The starting design is an 83-residue minibinder that lies against its target, an HTH merR-type domain-containing protein from a Verrucomicrobiota bacterium, mainly through its first and fourth helices.

Target: MLAFRVATDLAISDVARVFGLRTSAIRYYERIGILPPPVRKNGQRRYEKSVLFQLAVMQRARESGFTLDEIRELFFGFRSATRPPKRWHALSERKIAELRIRMKRLKLMETLLKQMQDCRCNALEECGEKLLSGSSRKRIHTRLD

Starting design: NDDDREAEIARRRERAKDGIVLLMEADRRGELTPDVAREILRRGGATTDAFDEAFADGSTDPEEIRRVVDQIFVDKIFNLWLQ

This is the structural model for those sequences.
């Protein structure tokens, strides 16, 4: 049975440990406006539990390919908006389109590597000629968004 | 209605944040065992499935328990944000 009290504020080291971050990263996020300024008690930063939400969203969004500016846009609209889903939908639509382009490029890379694996050439030039002559003449799309 | 749904999502977010704080306190007290971790997960509104899978080998290392449960709650908070 668990009889612990839930603390109302957190030290910077407590927050950093939850997310596997250095305390310098927490201070950086404070400086650039992703985190609110903390209260100081006896010269020490104290963070409200709400910081756990902001950092959880930030960390997973970063891992998914969002930039810090995109994350700040989400937090800004989320905190003050009466309709945060609309801002989220607009950002997510843009990001999905970007992901589709990246997926095409990754699929092309996979295809080229598989074709090169089937090549029994002794020189890269010879393999390149076979890939170009044996495949359709479709243009490789290189645009990134 | 939409107000009731948003209130429920907010309650679930707060509950998950409380889970992280409870985990932190249990770790500080040297009381972080698998049974305590499962209780914390349940109180934070998470299932124990991912935890049980990760510790199926019987490990009881408090550092690994802390790391895994932290990640379960971080994932839960993120998923609640997506709703």
């Amino acid at each position: 049975m668990l009889a612990f009290r839930v603390a109302t504020d957190l030290a910077i080291s407590d927050v950093a440990r939850v997310f596997g971050l250095r305390t310098s990263a927490i201070r950086y996020y404070e400086r650039i406006g992703i985190l609110p300024p903390p209260v100081r008690k006896n010269g020490q930063r104290r963070y409200e539990k709400s910081v756990l939400f902001q950092l959880a969203v930030m960390q997973r969004a970063r891992e998914s390919g969002f930039t810090l500016d995109e994350i700040r846009e989400l937090f800004f609209g989320f905190r003050s908006a009466t309709r945060p889903p609309k801002r989220w939908h607009a950002l997510s639509e843009r990001k999905i389109a970007e992901l589709r382009i990246r997926m095409k490029r990754l699929k092309l890379m996979e295809t080229l590597l598989k074709q090169m694996q089937d090549c029994r050439c002794n020189a890269l030039e010879e393999c390149g000629e076979k890939l170009l002559s044996g495949s359709s003449r479709k243009r490789i799309h290189t645009r990134l968004d | 209605n939409d107000d009731d749904r948003e209130a429920e999502i907010a309650r679930r977010r707060e509950r998950a944040k409380d889970g992280i704080v409870l985990l932190m306190e249990a770790d500080r007290r040297g009381e972080l065992t698998p049974d305590v971790a499962r209780e914390i997960l349940r109180r934070g509104g998470a299932t124990t499935d991912a935890f049980d899978e990760a510790f199926a080998d019987g490990s009881t290392d408090p550092e690994e328990i802390r790391r895994v449960v932290d990640q379960i709650f971080v994932d839960k908070i993120f998923n609640l944000w997506l709703q």

Binder helix 1 runs across target F4, V6, L10, V18, K49 and L52, while helix 4 covers target F53, A56, V57 and R60. Helix 2 touches target L2, and several salt bridges accompany this largely nonpolar contact. All structures and binding effects described here are computed, not measured.

## Trial 1: E14L and E31Y

Predicted binding after E14L and E31Y is sharply reduced, and both are dropped. In the starting design, binder E14 forms a salt bridge with target K49, and loop residue E31 rests on target F4. The variant has no reliable pose, and the pairing hides which change is responsible.

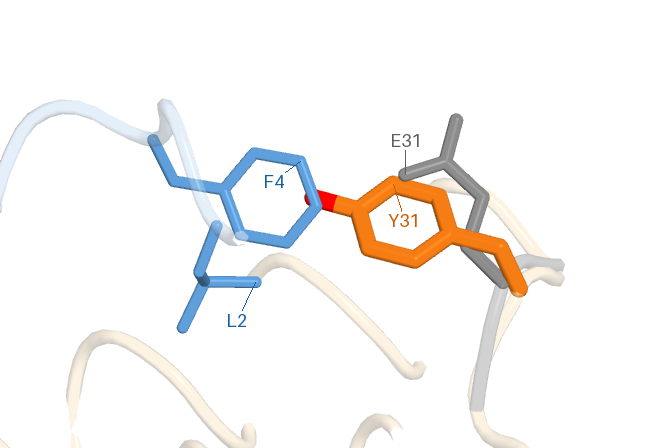
E31Y, laid onto the earlier pose near target L2 and F4, with the old side chain gray, the new one orange and target residues blue. These views use one predicted model apiece and draw its polar contacts as dashes; the text follows the consensus of the predictions, so the two can differ.

## Trial 2: E63Q

The modeled interface with E63Q is likely better than the starting design's, making this the running best. Binder E63, on helix 4, only grazes target R17, and glutamine makes no lasting target contact. The contacts do not explain the gain.

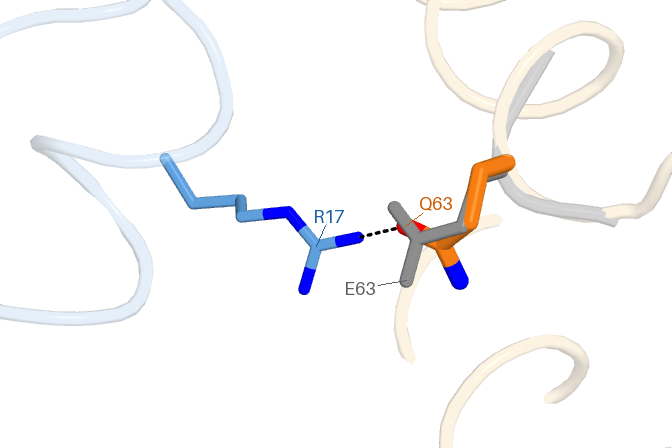
E63Q beside target R17.

## Trial 3: M24Y

Introducing M24Y greatly lowers predicted affinity, so methionine stays. Binder M24, on helix 1, lies against target L10 and D14, whereas the tyrosine variant finds no dependable pose. A flexible chain probably fits this space in a way that a broad, rigid ring cannot.

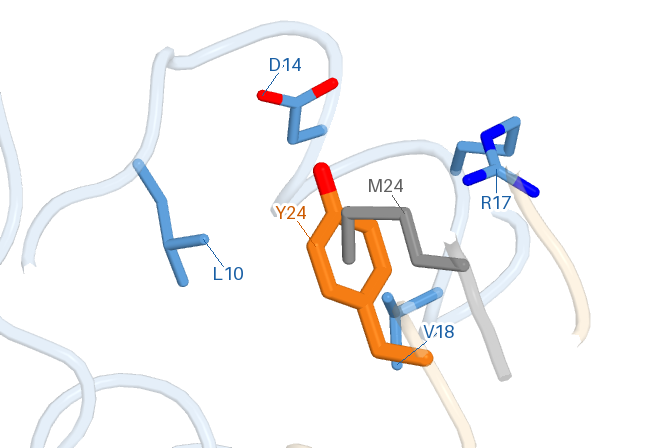
M24Y among target L10, D14, R17 and V18.

## Trial 4: M24Y and R29I

With M24Y and R29I, the binder is predicted to bind far more weakly than the running best, and neither is kept. Binder R29 normally leans on target F4, but again no trustworthy pose emerges. M24Y alone already has this effect, so we learn only that R29I does not rescue it.

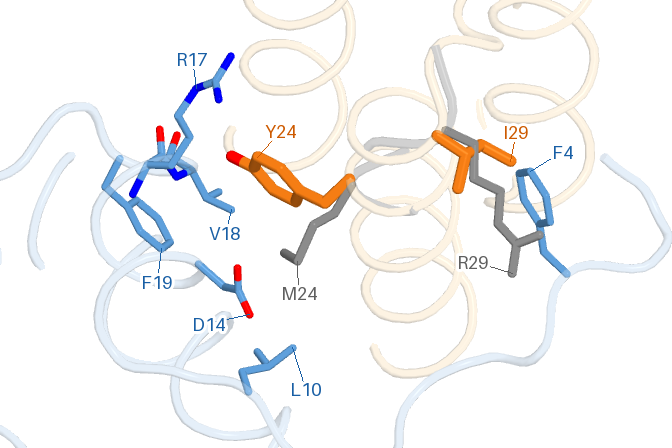
M24Y and R29I, laid onto the earlier pose near target F4, L10, D14 and V18.

## Trial 5: D70L

For D70L, we'd expect stronger binding than the running best's, and the change is carried forward. On helix 4, the aspartate touches target V18; leucine reaches both V18 and F19. Removing a charge from this nonpolar patch plausibly helps. Nearby packing shifts too: binder L23 and M24 gain target V18 and V15, respectively, while binder I20 loses V18 and binder V74 loses F19.

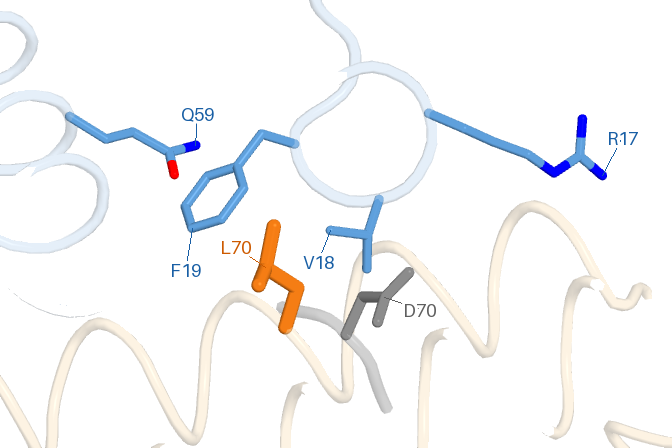
D70L with target R17, V18, F19 and Q59.

## Trial 6: E25Q

When E25Q is modeled, the complex is about as stable as before, so the change is not kept. In the running best, binder E25 on helix 1 has no consistent partner. Glutamine hydrogen-bonds to the backbone of target R5, but binder E6 loses a salt bridge with target R83. A new hydrogen bond need not bring a net gain.

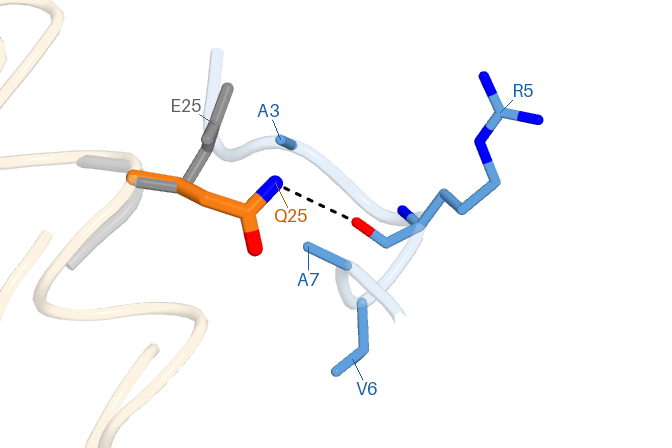
E25Q near target A3, R5, V6 and A7.

## Trial 7: K17M and D27L

Predicted binding after K17M and D27L is improved, and both helix 1 changes join the running best. Methionine keeps the lysine's contacts with target K49, L52 and F53 without placing a positive charge beside K49. Leucine trades the aspartate's salt bridge with target R17 for packing on target V18. Binder R66 also moves away from the like-charged R17 and hydrogen-bonds to the V18 backbone. Either change could account for the gain.

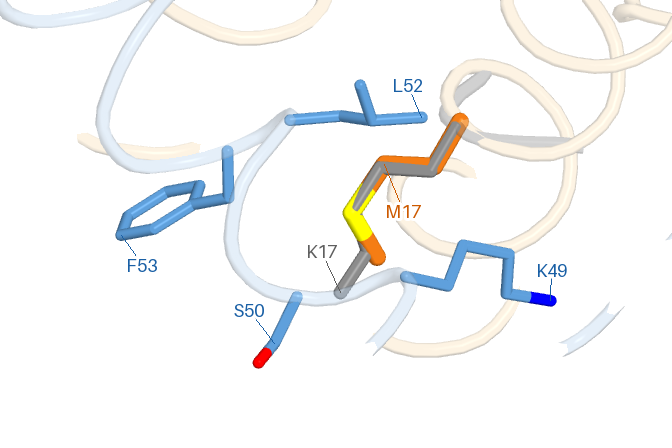
K17M with target K49, S50, L52 and F53.

## Trial 8: R13I

The modeled interface with R13I is likely equal to that of the running best, which keeps its arginine. Both side chains rest on target F53 from helix 1. Arginine's hydrocarbon stem may already supply what isoleucine offers there.

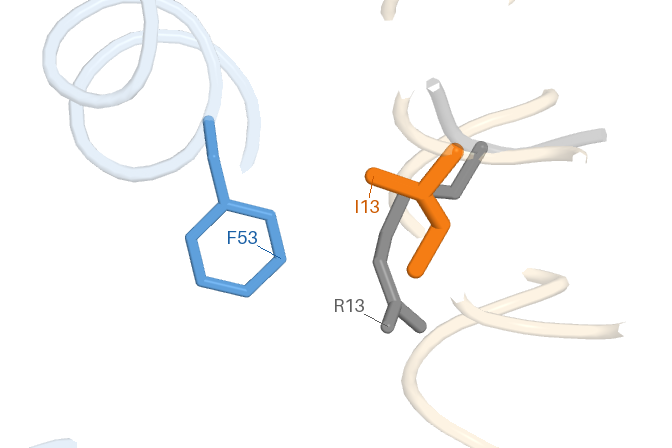
R13I against target F53.

## Trial 9: V74W

Introducing V74W lowers predicted affinity, and valine stays. From helix 4, binder V74 sits against target A56 and Q59. Tryptophan keeps both and adds target F19, but binder Q71 loses its hydrogen bond to Q59. The large ring may crowd a closely fitted spot.

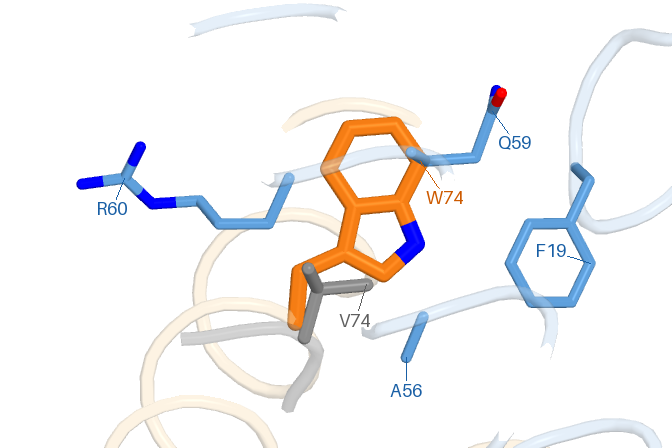
V74W with target F19, A56, Q59 and R60.

## Trial 10: I20F

With I20F, the binder is predicted to bind more weakly than the running best, so the change is dropped. Binder I20, on helix 1, touches target V18 and L52. Phenylalanine keeps L52 but exchanges V18 for target F19 and A56. Binder M24 loses target V15 and binder R66 loses its packing on V18, suggesting that the extra bulk unsettles its neighbors.

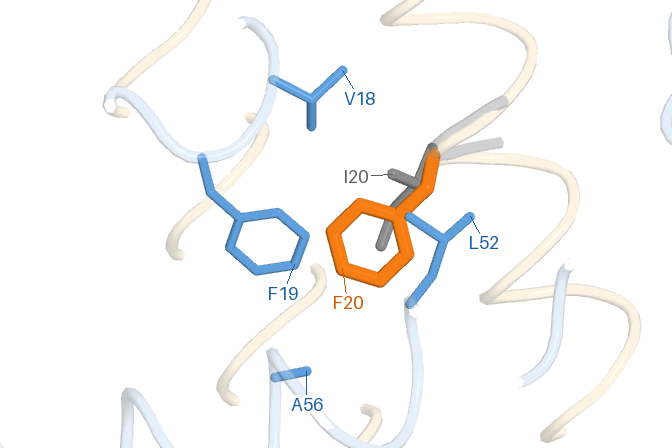
I20F among target V18, F19, L52 and A56.

## Trial 11: D18P

For D18P, we'd expect binding on par with the running best's, and aspartate is retained. Binder D18 touches target V6 and forms a salt bridge with target K49. Proline does neither, and binder E14 loses its own bridge to K49. Since proline also tends to strain helices, this tolerance is surprising; these bridges may contribute little.

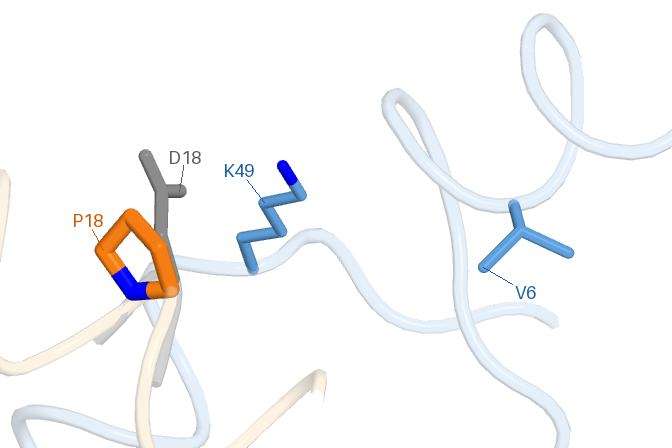
D18P near target V6 and K49.

## Trial 12: L70Q and L82I

When L70Q and L82I are modeled, the complex is stabilized, and both helix 4 changes are carried forward. Glutamine preserves the leucine's contact with target F19 and adds a hydrogen bond to target Q59, while residue 82 touches target W88 in either form. Binder I20 also gains F19, and binder E6 regains target R83. Glutamine seems suited to this boundary between nonpolar and polar surface, though its effect is not isolated.

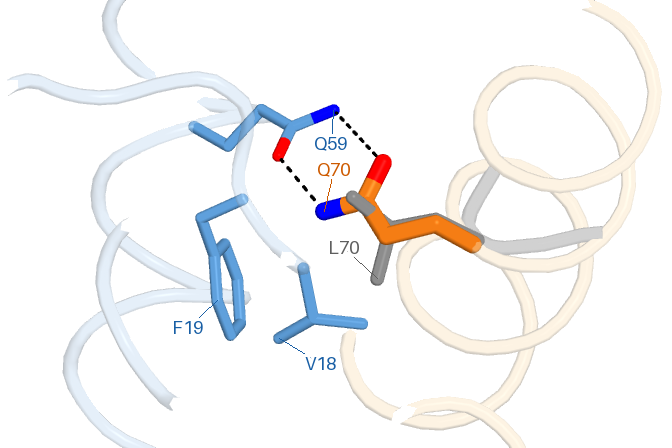
L70Q with target V18, F19 and Q59.

## Trial 13: M24F

Predicted binding after M24F is greatly reduced, and the change is discarded. Binder M24 now nestles among target L10, D14, V15 and V18, but the phenylalanine variant has no reliable pose. Phenylalanine lacks tyrosine's hydroxyl, so the ring itself is the likely obstacle in both cases.

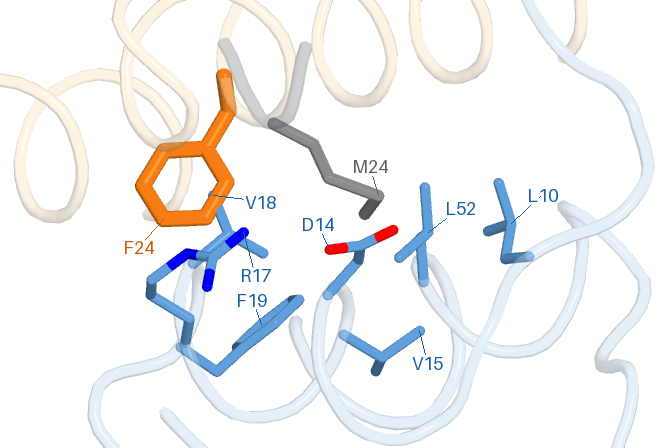
M24F, laid onto the earlier pose among target L10, D14, V15 and V18.

## Trial 14: F78P

The modeled interface with F78P is likely far worse than that of the running best, so phenylalanine stays. Binder F78 spans target V57, R60 and W88, and with proline no convincing pose remains. Proline removes a broad packing surface and may distort helix 4; either could explain the loss.

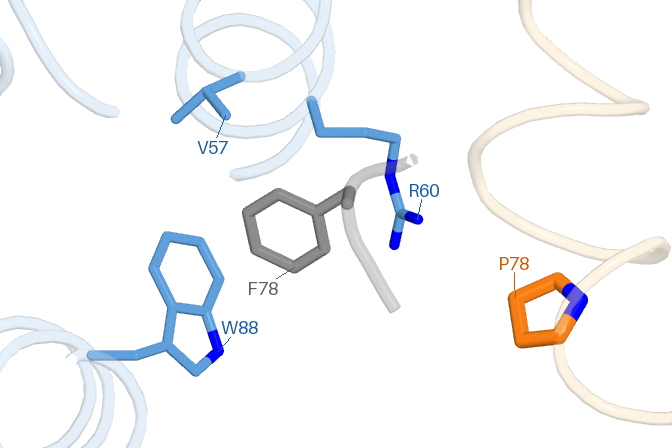
F78P, laid onto the earlier pose near target V57, R60 and W88.

## Trial 15: E14I

Introducing E14I leaves predicted affinity about the same, and the change is not adopted. Isoleucine merely brushes target K49, where glutamate forms a salt bridge. That bridge again looks dispensable. This casts suspicion on E31Y in trial 1, although that trial used leucine at position 14 and an earlier design.

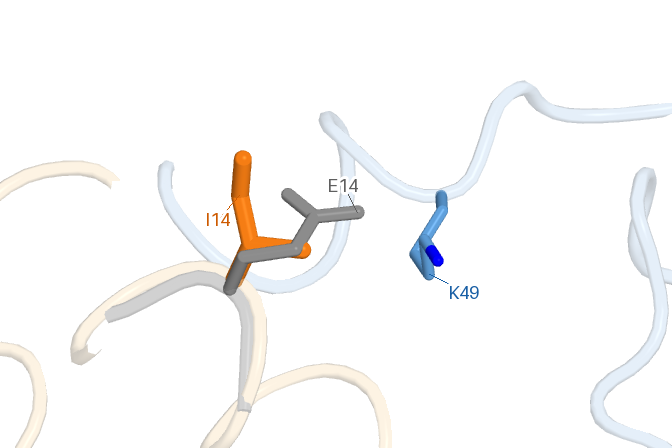
E14I beside target K49.

## Trial 16: R13Y

With R13Y, the binder is predicted to bind more weakly than the running best, and arginine remains. Tyrosine lies on target F53 just as arginine and isoleucine do, and binder W81 even gains target W88. The contacts offer no clear reason for the decline.

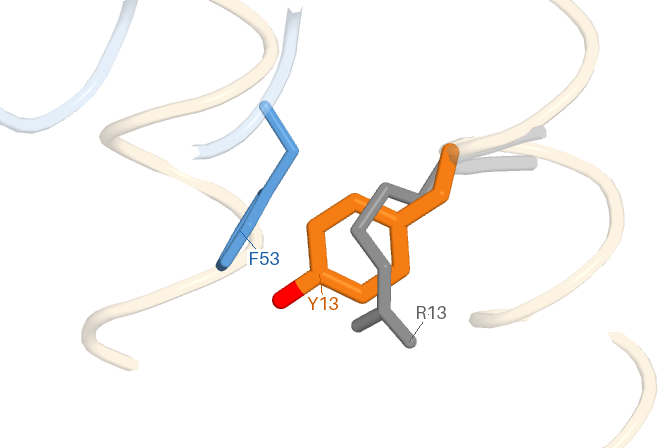
R13Y against target F53.

## Trial 17: Q70V and I77L

For Q70V with I77L, we'd expect weaker binding than the running best's, and neither is kept. Valine touches target V18 and F19 but gives up the glutamine's hydrogen bond to target Q59. Further along helix 4, leucine keeps the isoleucine's contacts with target F53 and A56. Binder I20 loses F19. The missing hydrogen bond is a plausible cause, but the altered shape at 77 may also matter.

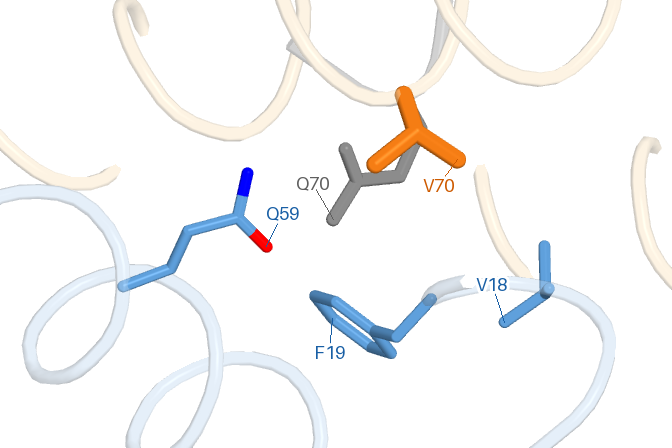
Q70V with target V18, F19 and Q59.

## Trial 18: W81Y

When W81Y is modeled, the complex is essentially unaffected, and tryptophan is retained. Near the end of helix 4, both rings contact target F53, V57, L74 and P84. The smaller aromatic apparently covers this patch adequately.

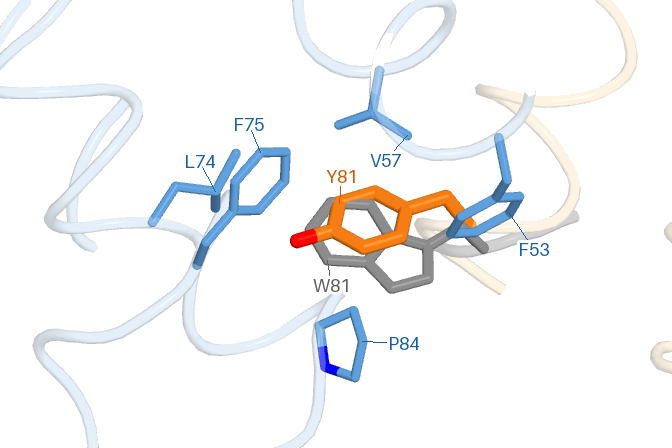
W81Y among target F53, V57, L74, F75 and P84.

## What the target wants

The best design overall comes from trial 12 and carries K17M, D27L, E63Q, D70Q and L82I. It is predicted to bind far better than the starting design, with a confidently modeled interface.

Final design: NDDDREAEIARRRERAMDGIVLLMEALRRGELTPDVAREILRRGGATTDAFDEAFADGSTDPQEIRRVVQQIFVDKIFNLWIQ

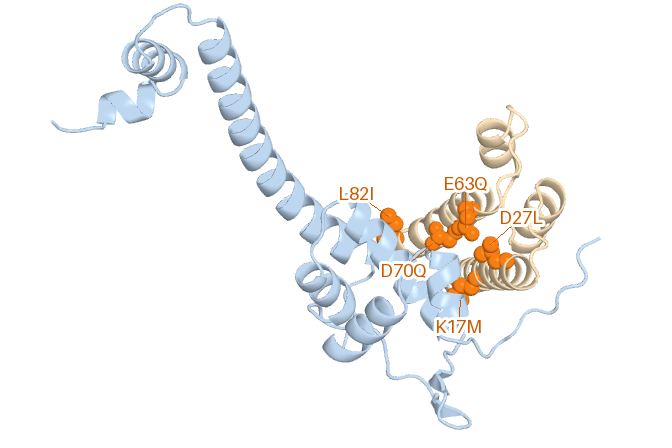
The final complex, with the target pale blue, the binder pale orange and side chains that differ from the start as orange spheres.

The predictions favor closely fitted nonpolar side chains on binder helix 1: flexible M24 among target L10, V15 and V18, and I20 against target V18, F19 and L52. Binder M17 and L27, favored as a pair, extend that surface.

On helix 4, they favor compact V74 against target A56, F78 across target V57, R60 and W88, and either tryptophan or tyrosine at 81. Binder position 70 does best uncharged, with glutamine able to touch target F19 while hydrogen-bonding to target Q59. Glutamine is also preferred to glutamate at binder position 63, for reasons that remain unclear.

The salt bridges to target K49 appear optional. The changes to avoid, by these predictions, are aromatic rings at binder positions 20 and 24, tryptophan at 74, tyrosine at 13, proline at 78, and the combinations E14L with E31Y and Q70V with I77L.